The target is a bacterial protein annotated as an organic solvent tolerance-like N-terminal domain-containing protein.

Target sequence: MFKFLLTLISLVFSLTPSFAEGIKIDAKSFKAYGENKVSYTGNVKVTIGSRGELTCDVLTVYLNDKGDVKKVSANGHVRYSDETYTIVGKMAEYDPINSLVIFTGNVVVKTESGILKGDKAFFNLKTKRFEMFSNEKVRTVFKIQEKVNGEEKASTG

Starting minibinder sequence: DPFDGGVMILAVELEKGKMAANVTFLLRDEDGEISTKTARFFLDEDGELVLEGKDVSLAPYSTAIERNALRYLGVTKEEFKARLRASA

Here is the predicted structure of the unmutated complex.
């Protein structure tokens, strides 16, 4: 029953022009390499629902045997932005199983409270946390963002 | 249903003098709208079969396009690649 339901959901998504859950890829062209990968080139822009936007020179989507996204790789002038962060680097790699994005190559993370620089940044799309690493000692300076404890209530209503 | 994976092949035309072929097909999109689309098969430098196009909305249909094109021609993937090499 559950397995059969997942199969139906996958079939529905395979008929749409975008990848699952509001991910939209814009580019000038695509190349599909059989059943296991698709690359996009030419002003590549990835819109991730309302959460963020990523641009790069080349985006490659790797698929498993069921047609699900296994990994996404972005190469060249990678820029991610949302309401909280701007992250730039030479490359980024997304693992949807772990909700993890790894940025590499002269990584710069800009927030309201500061700028962090390093060789690699691990960003969790689910928790919105990141860790930054460098082959030199990383001087990480950021302030704790204003946190909303649990649900933000409209206390006036 | 003639739209296996939303794709019905109309033609596969070898490009004279190139290791490439143009595929013309009907696409039934998520709204049930049917339109005529084109894309291009070619062999890359490593001899792998690649489908390319300028309409990136076709990318999610690439597996269906390839599968249906092979079925339309009555060939395996390796046989299709051999035809593309011979077309050069």
């Amino acid at each position: 029953m559950f397995k059969f339901l997942l199969t139906l959901i996958s079939l529905v998504f395979s008929l749409t022009p975008s990848f699952a859950e509001g991910i939209k890829i814009d580019a000038k062209s695509f190349k599909a390499y059989g059943e296991n990968k698709v690359s996009y080139t030419g002003n590549v822009k990835v819109t991730i629902g309302s959460r963020g936007e990523l641009t790069c020179d080349v985006l490659t989507v790797y698929l498993n045997d069921k047609g699900d996204v296994k990994k996404v790789s972005a190469n060249g002038h990678v820029r991610y932005s949302d309401e909280t962060y701007t992250i730039v680097g030479k490359m980024a790699e997304y693992d949807p199983i772990n909700s993890l994005v790894i940025f590499t190559g002269n990584v710069v993370v800009k927030t309201e409270s500061g700028i962090l620089k390093g060789d690699k940044a691990f960003f969790n799309l689910k928790t919105k946390r990141f860790e930054m690493f460098s082959n030199e000692k990383v001087r990480t300076v950021f302030k704790i963002q204003e946190k909303v404890n649990g649900e933000e209530k409209a206390s006036t209503g | 249903d003639p739209f296996d994976g939303g794709v019905m092949i109309l033609a596969v035309e070898l490009e004279k003098g190139k290791m490439a072929a143009n595929v013309t097909f009907l696409l039934r999109d998520e709204d049930g709208e049917i339109s005529t689309k084109t894309a291009r098969f070619f062999l890359d430098e490593d001899g792998e079969l690649v489908l390319e196009g300028k309409d990136v909305s076709l990318a999610p249909y690439s597996t269906a396009i390839e599968r249906n094109a092979l079925r339309y021609l009555g060939v395996t993937k390796e046989e299709f690649k051999a035809r593309l090499r011979a077309s050069a």

All structures here are computed, and the effect of each change is inferred from a model's assessment of the interface rather than measured.

## Candidate 1

Q: What does Gly6→Ile/Phe42→Asp/Asp44→Ser/Ala59→Tyr do to the starting binder?

A: The modelled interaction gets much weaker. Binder Phe42 rests against target Lys31, a contact that Asp does not keep despite its complementary charge. Ser44 loses a faint touch on target Tyr33, and position 6 has no lasting contact either way. In the binder's first helix, Ala59 sits against target Phe30 and Tyr40. The much larger Tyr meets Phe30, Ala32 and Val38 instead, and the binder moves. Lost packing and crowding are both plausible causes, but the changes cannot be separated.

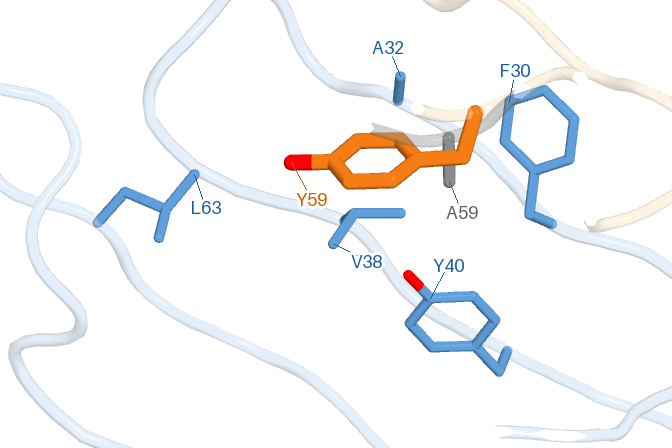
Ala59→Tyr near target Phe30, Ala32, Val38 and Tyr40, with the old side chain gray, the new one orange and target residues blue. Dashes in these pictures mark polar contacts in a single prediction; only those that persist from model to model count as bonds in the text.

## Candidate 2

Q: How does Ala59→Glu compare with the starting design?

A: It is expected to hurt. Glu keeps the contacts with target Phe30 and Tyr40, reaches Val38 and even forms a hydrogen bond to Tyr40, while the binder settles differently. Placing a charge among nonpolar groups may cost more than that bond repays. Together with the Tyr variant, this suggests a spot suited to a small side chain.

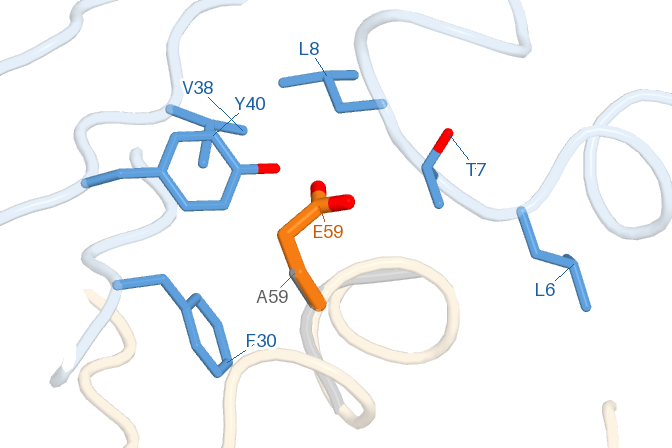
Ala59→Glu near target Phe30, Val38 and Tyr40, with the old binder laid onto the new pose.

## Candidate 3

Q: What follows from Phe42→Glu/Leu51→Met, in the binder's third and fourth strands?

A: This candidate is far less likely to bind, by the model. Glu42 only grazes target Lys31, where the Phe ring lay against it. Met51 preserves the backbone hydrogen bond to target Ala32 and adds contact with Phe30, but the binder is displaced. A ring can cover the nonpolar stem of a lysine better than an acid can, which may matter here, though Met could share the blame.

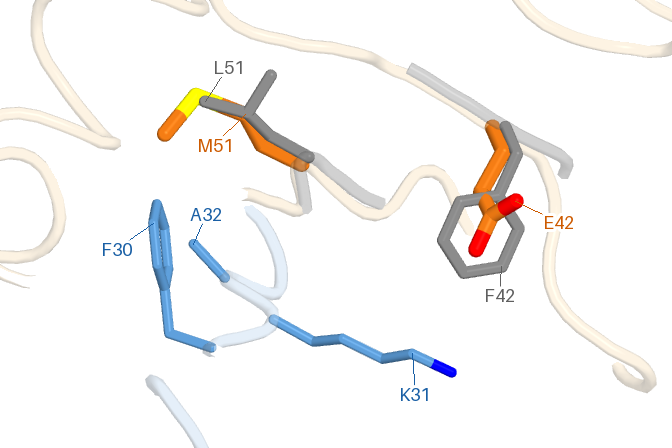
Phe42→Glu/Leu51→Met beside target Phe30, Lys31 and Ala32.

## Candidate 4

Q: Binder Leu58, in the first helix, lies against target Phe30. What happens with Leu58→Asn?

A: The change is computed to be highly unfavorable. The model can no longer place the binder reliably, so Asn's contacts are unknown. Asn is close to Leu in size but polar, suggesting that the target's aromatic ring needs a hydrophobic partner here. The starting design remains the best design so far.

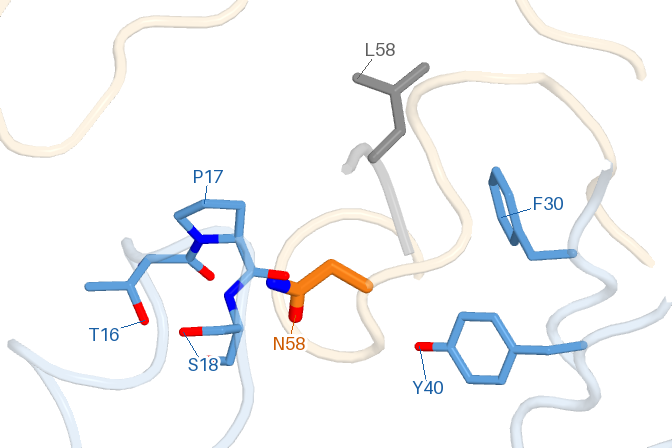
Leu58→Asn near target Pro17, Phe30 and Tyr40, with the variant laid onto the earlier design's pose.

## Candidate 5

Q: And if the binder takes Phe42→Trp/Leu51→Ala?

A: The modelled interaction weakens sharply. Trp42 still lies against target Lys31, and Ala51 still bonds to the backbone of target Ala32, so the retained contacts do not explain the loss. The binder does reposition. Perhaps the larger ring fits poorly, or shortening Leu51 removes support for its strand.

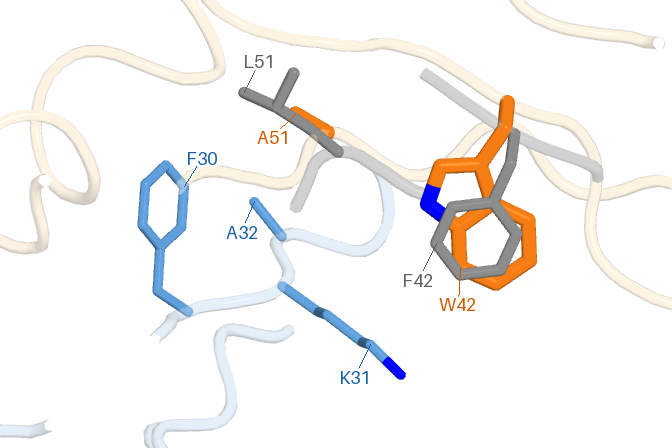
Phe42→Trp/Leu51→Ala beside target Phe30, Lys31 and Ala32.

## Candidate 6

Q: Where does Phe3→Leu/Ala11→Asp/Gly53→Ser/Glu66→Arg leave the design?

A: The combination is expected to help. It becomes the best design so far, and all four changes carry forward. Ser53, in the binder's fourth strand, keeps Gly's backbone hydrogen bond to target Phe30 and now nestles against that residue too. In the first helix, Glu66 only brushed target Gly34, whereas Arg sits against it and forms hydrogen bonds to the backbone of Ala32 and Gly34. Arg is well suited to this, with a long side chain that can donate to carbonyl oxygens.

Binder positions 3 and 11 have no persistent target contact before or after. The binding position also adjusts, and no single change can claim the gain.

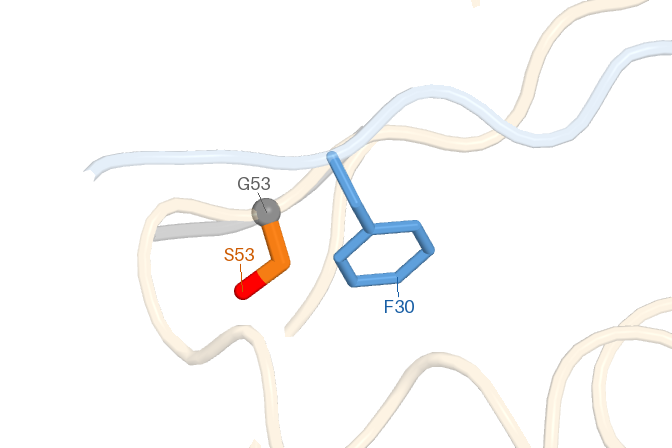
Gly53→Ser beside target Phe30, with the old binder laid onto the new pose.

## Candidate 7

Q: What is the effect of Val50→Phe in the binder's fourth strand?

A: Binding becomes less likely, by the model. Phe touches target Lys31 and Tyr33, just as Val does, but binder Phe42 loses its contact with Lys31. The added ring may interfere with that neighbor, so Val stays.

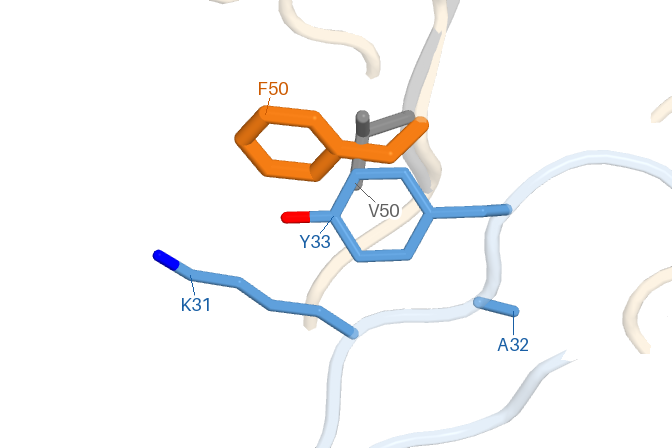
Val50→Phe near target Lys31, Ala32 and Tyr33, with the old binder laid onto the new pose.

## Candidate 8

Q: What comes of Ser53→Ala/Ser62→Ala/Thr63→Val/Arg66→Glu?

A: The modelled interaction is about the same, and these changes are not kept. Ala53 reproduces both the backbone bond and the packing with target Phe30. Binder position 62 still skims target Phe30 and Ala32, and Val63 meets target Glu35 as Thr does. Returning to Glu66 gives up Arg's hydrogen bonds and leaves only a light touch on target Gly34.

Either those bonds contribute less than their appearance suggests, or the other changes compensate. The hydroxyl of Ser53 also seems dispensable in this combination.

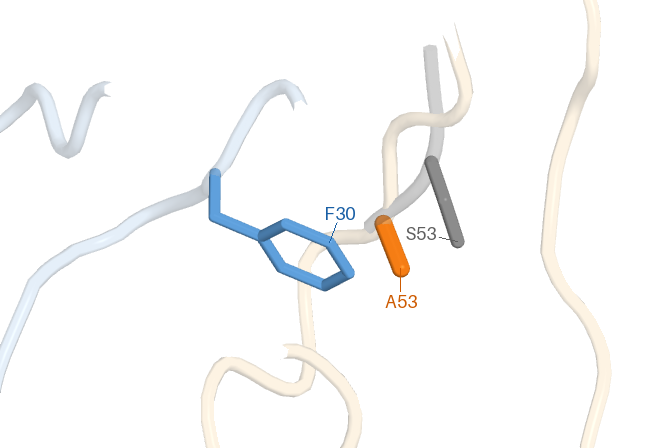
Ser53→Ala beside target Phe30.

## Candidate 9

Q: How does the model judge Lys77→Pro/Ala88→Gln, in the binder's second helix and at its tail?

A: The pair is computed to be favorable, and both changes join the best design so far. Neither position has a stable contact with the target, before or after. Elsewhere, binder Arg67 now lies against target Glu35 and forms a salt bridge with it. The effect appears indirect, perhaps through the placement of the helices, and either change could be responsible.

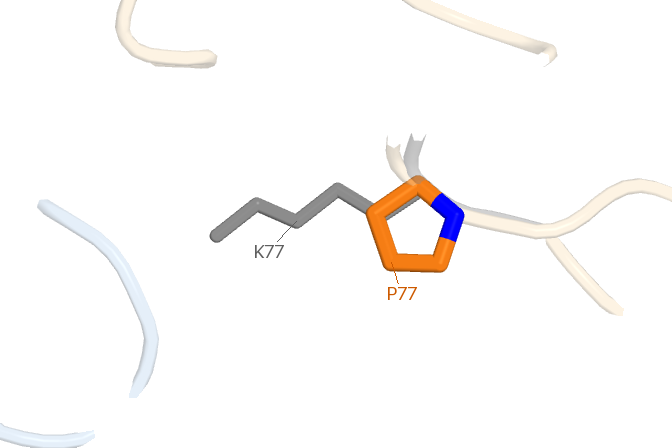
Lys77→Pro, with the old binder laid onto the new pose and no target residue close enough to draw.

## Candidate 10

Q: What about Leu26→Lys/Thr63→Gly?

A: The pair is computed to be roughly neutral and is not adopted. Position 26, in the binder's second strand, does not engage the target with either residue. Removing the side chain at 63 reduces its contact with target Glu35 to a graze. Since Val was also tolerated there in a combination, this contact seems to contribute little.

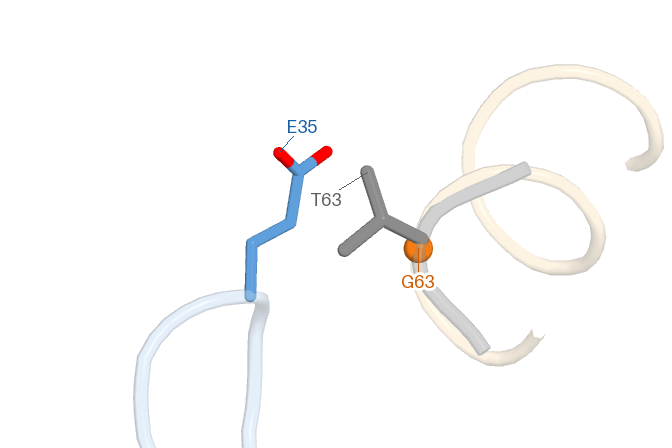
Thr63→Gly beside target Glu35.

## Candidate 11

Q: Does Glu45→Asp, in a binder loop, alter the prediction?

A: It is expected to make little difference. The side chain shortens but keeps its charge, and neither version holds a contact with the target. Glu45 stays.

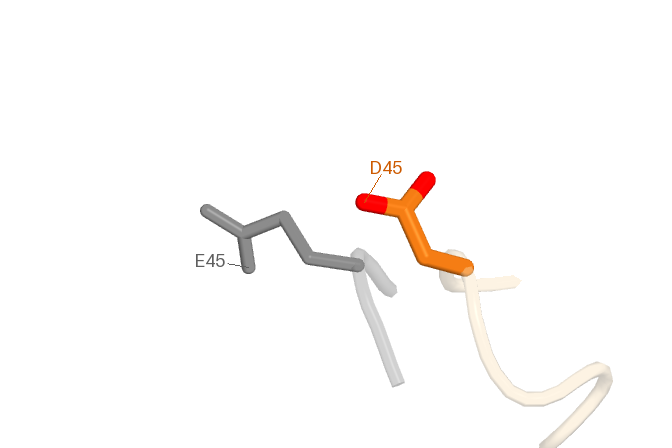
Glu45→Asp, with no target residue close enough to draw.

## Candidate 12

Q: What happens to the binder with Arg66→His/Arg67→Lys?

A: These changes are expected to hurt badly. Arg66 bonds to the backbone of target Ala32 and Gly34, while Arg67 pairs with target Glu35. Neither replacement maintains a target contact, and the binder moves. His is shorter than Arg, and Lys keeps the charge but lacks the broad hydrogen-bonding tip.

Candidate 8 gave up Arg66 at no net cost, so the damage may come from changing Arg67, from His itself, or from losing both arginines together.

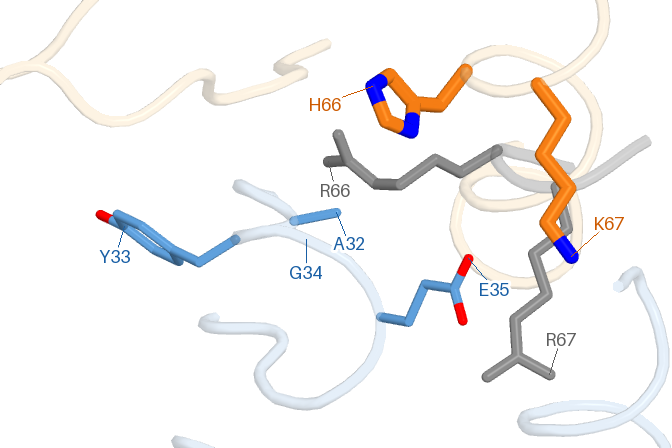
Arg66→His/Arg67→Lys near target Ala32, Tyr33, Gly34 and Glu35.

## Candidate 13

Q: How does Pro60→Tyr fare in the binder's first helix?

A: The modelled interaction gets weaker. Pro60 just brushes target Thr16, and Tyr finds no consistent partner. Other contacts disappear too: binder Val56 leaves target Phe30, and binder Arg67 loses its packing and salt bridge with target Glu35. Proline's rigid ring may help position the helix, which would explain effects so far from the change.

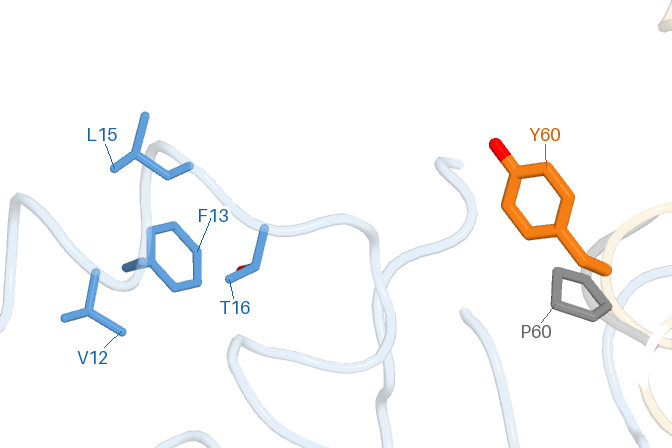
Pro60→Tyr near target Val12, Phe13, Leu15 and Thr16.

## Candidate 14

Q: What is predicted for Glu52→Ser, in the binder's fourth strand?

A: This change is computed to be unfavorable. Ser still touches target Lys31, but lacks the length and negative charge that make Glu a natural neighbor for lysine. Binder Arg67 also stops packing against target Glu35. Glu52 has no salt bridge to lose in this design, so a general electrostatic attraction is only a possible explanation.

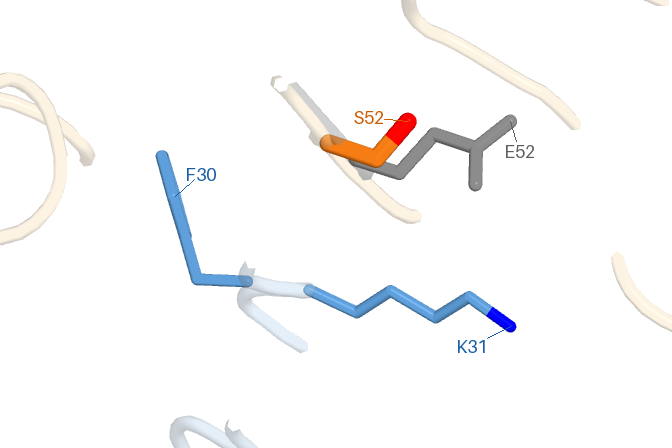
Glu52→Ser beside target Phe30 and Lys31.

## Candidate 15

Q: What does Val50→Asn/Ser53→Arg do in that same strand?

A: By the model, binding becomes much less likely. No dependable arrangement of the complex emerges, so the new contacts cannot be described. Val50 offers a nonpolar surface to target Lys31 and Tyr33, which polar Asn would match poorly. Position 53 lies against target Phe30 and has accommodated Gly, Ser and Ala, so Arg may be too large. Either change could account for the loss.

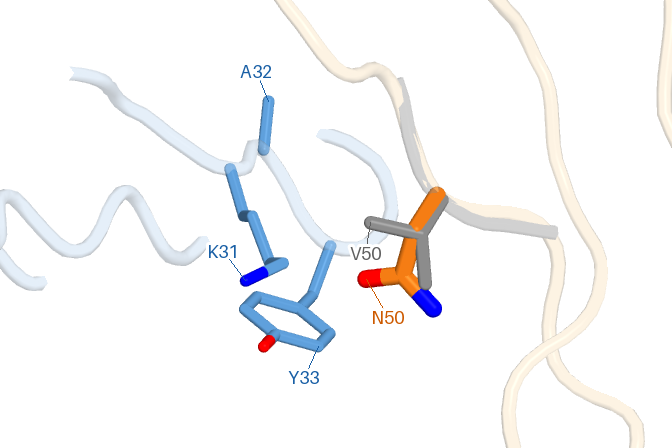
Val50→Asn near target Lys31, Ala32 and Tyr33, with the variant laid onto the earlier design's pose.

## Candidate 16

Q: What results from Gly6→Leu, in the loop near the start of the binder?

A: The modelled interaction gets stronger, and Leu6 is kept. Neither Gly nor Leu makes a sustained contact with the target, yet the interface changes. Binder Glu30 now meets target Thr16, binder Ala59 reaches target Phe19, and binder Glu52 forms a salt bridge with target Lys31. Binder Arg67 loses its packing against target Glu35 but retains the salt bridge.

Replacing flexible Gly may steady the loop and influence how the binder sits. The similar Ile appeared in Candidate 1, where the accompanying interface changes could have masked any benefit.

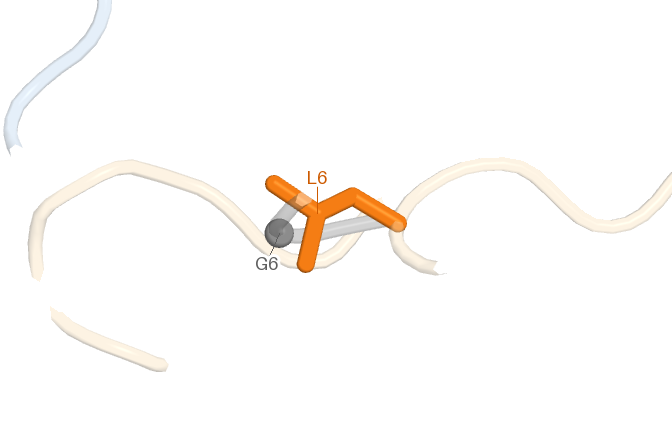
Gly6→Leu, with no target residue close enough to draw.

## What the predictions favor

Candidate 16 is the best design overall. It carries Phe3→Leu/Gly6→Leu/Ala11→Asp/Gly53→Ser/Glu66→Arg/Lys77→Pro/Ala88→Gln. The model is confident in its interface and rates it far more likely to bind than the starting design.

Final sequence: DPLDGLVMILDVELEKGKMAANVTFLLRDEDGEISTKTARFFLDEDGELVLESKDVSLAPYSTAIRRNALRYLGVTPEEFKARLRASQ

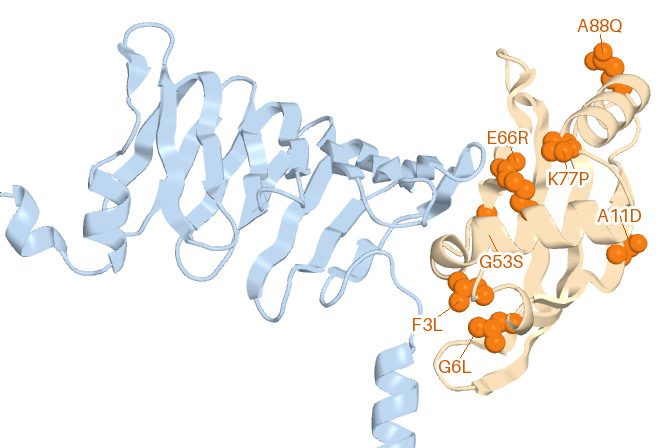
The whole final complex, with the target pale blue, the binder pale orange and side chains that differ from the start as orange spheres.

The predictions favor a binder that pairs with the target's strand, using backbone hydrogen bonds from binder positions 51 and 53 to target Ala32 and Phe30. Around target Phe30 and Tyr40, they favor compact nonpolar packing from binder Val56, Leu58 and Ala59, with a small Ser or Ala at 53. Target Lys31 is best served by binder Phe42, Val50 and an acidic Glu52, with Val50 also covering target Tyr33. Leu is preferred at binder position 51, although its replacements, like those of Phe42, were tested only in combinations.

At the edges, binder Leu3, Pro60 and Tyr61 meet target Pro17, and binder Arg67 complements target Glu35. Binder Arg66 bonds to the nearby target backbone, though its individual value is uncertain, while position 63 appears tolerant. Leu6 and the Pro77/Gln88 pair seem to help indirectly.

The predictions argue against a polar residue at binder position 58, charge or bulk at 59, a large ring at 50 or 60, removing the acid at 52, and replacing both arginines at 66 and 67.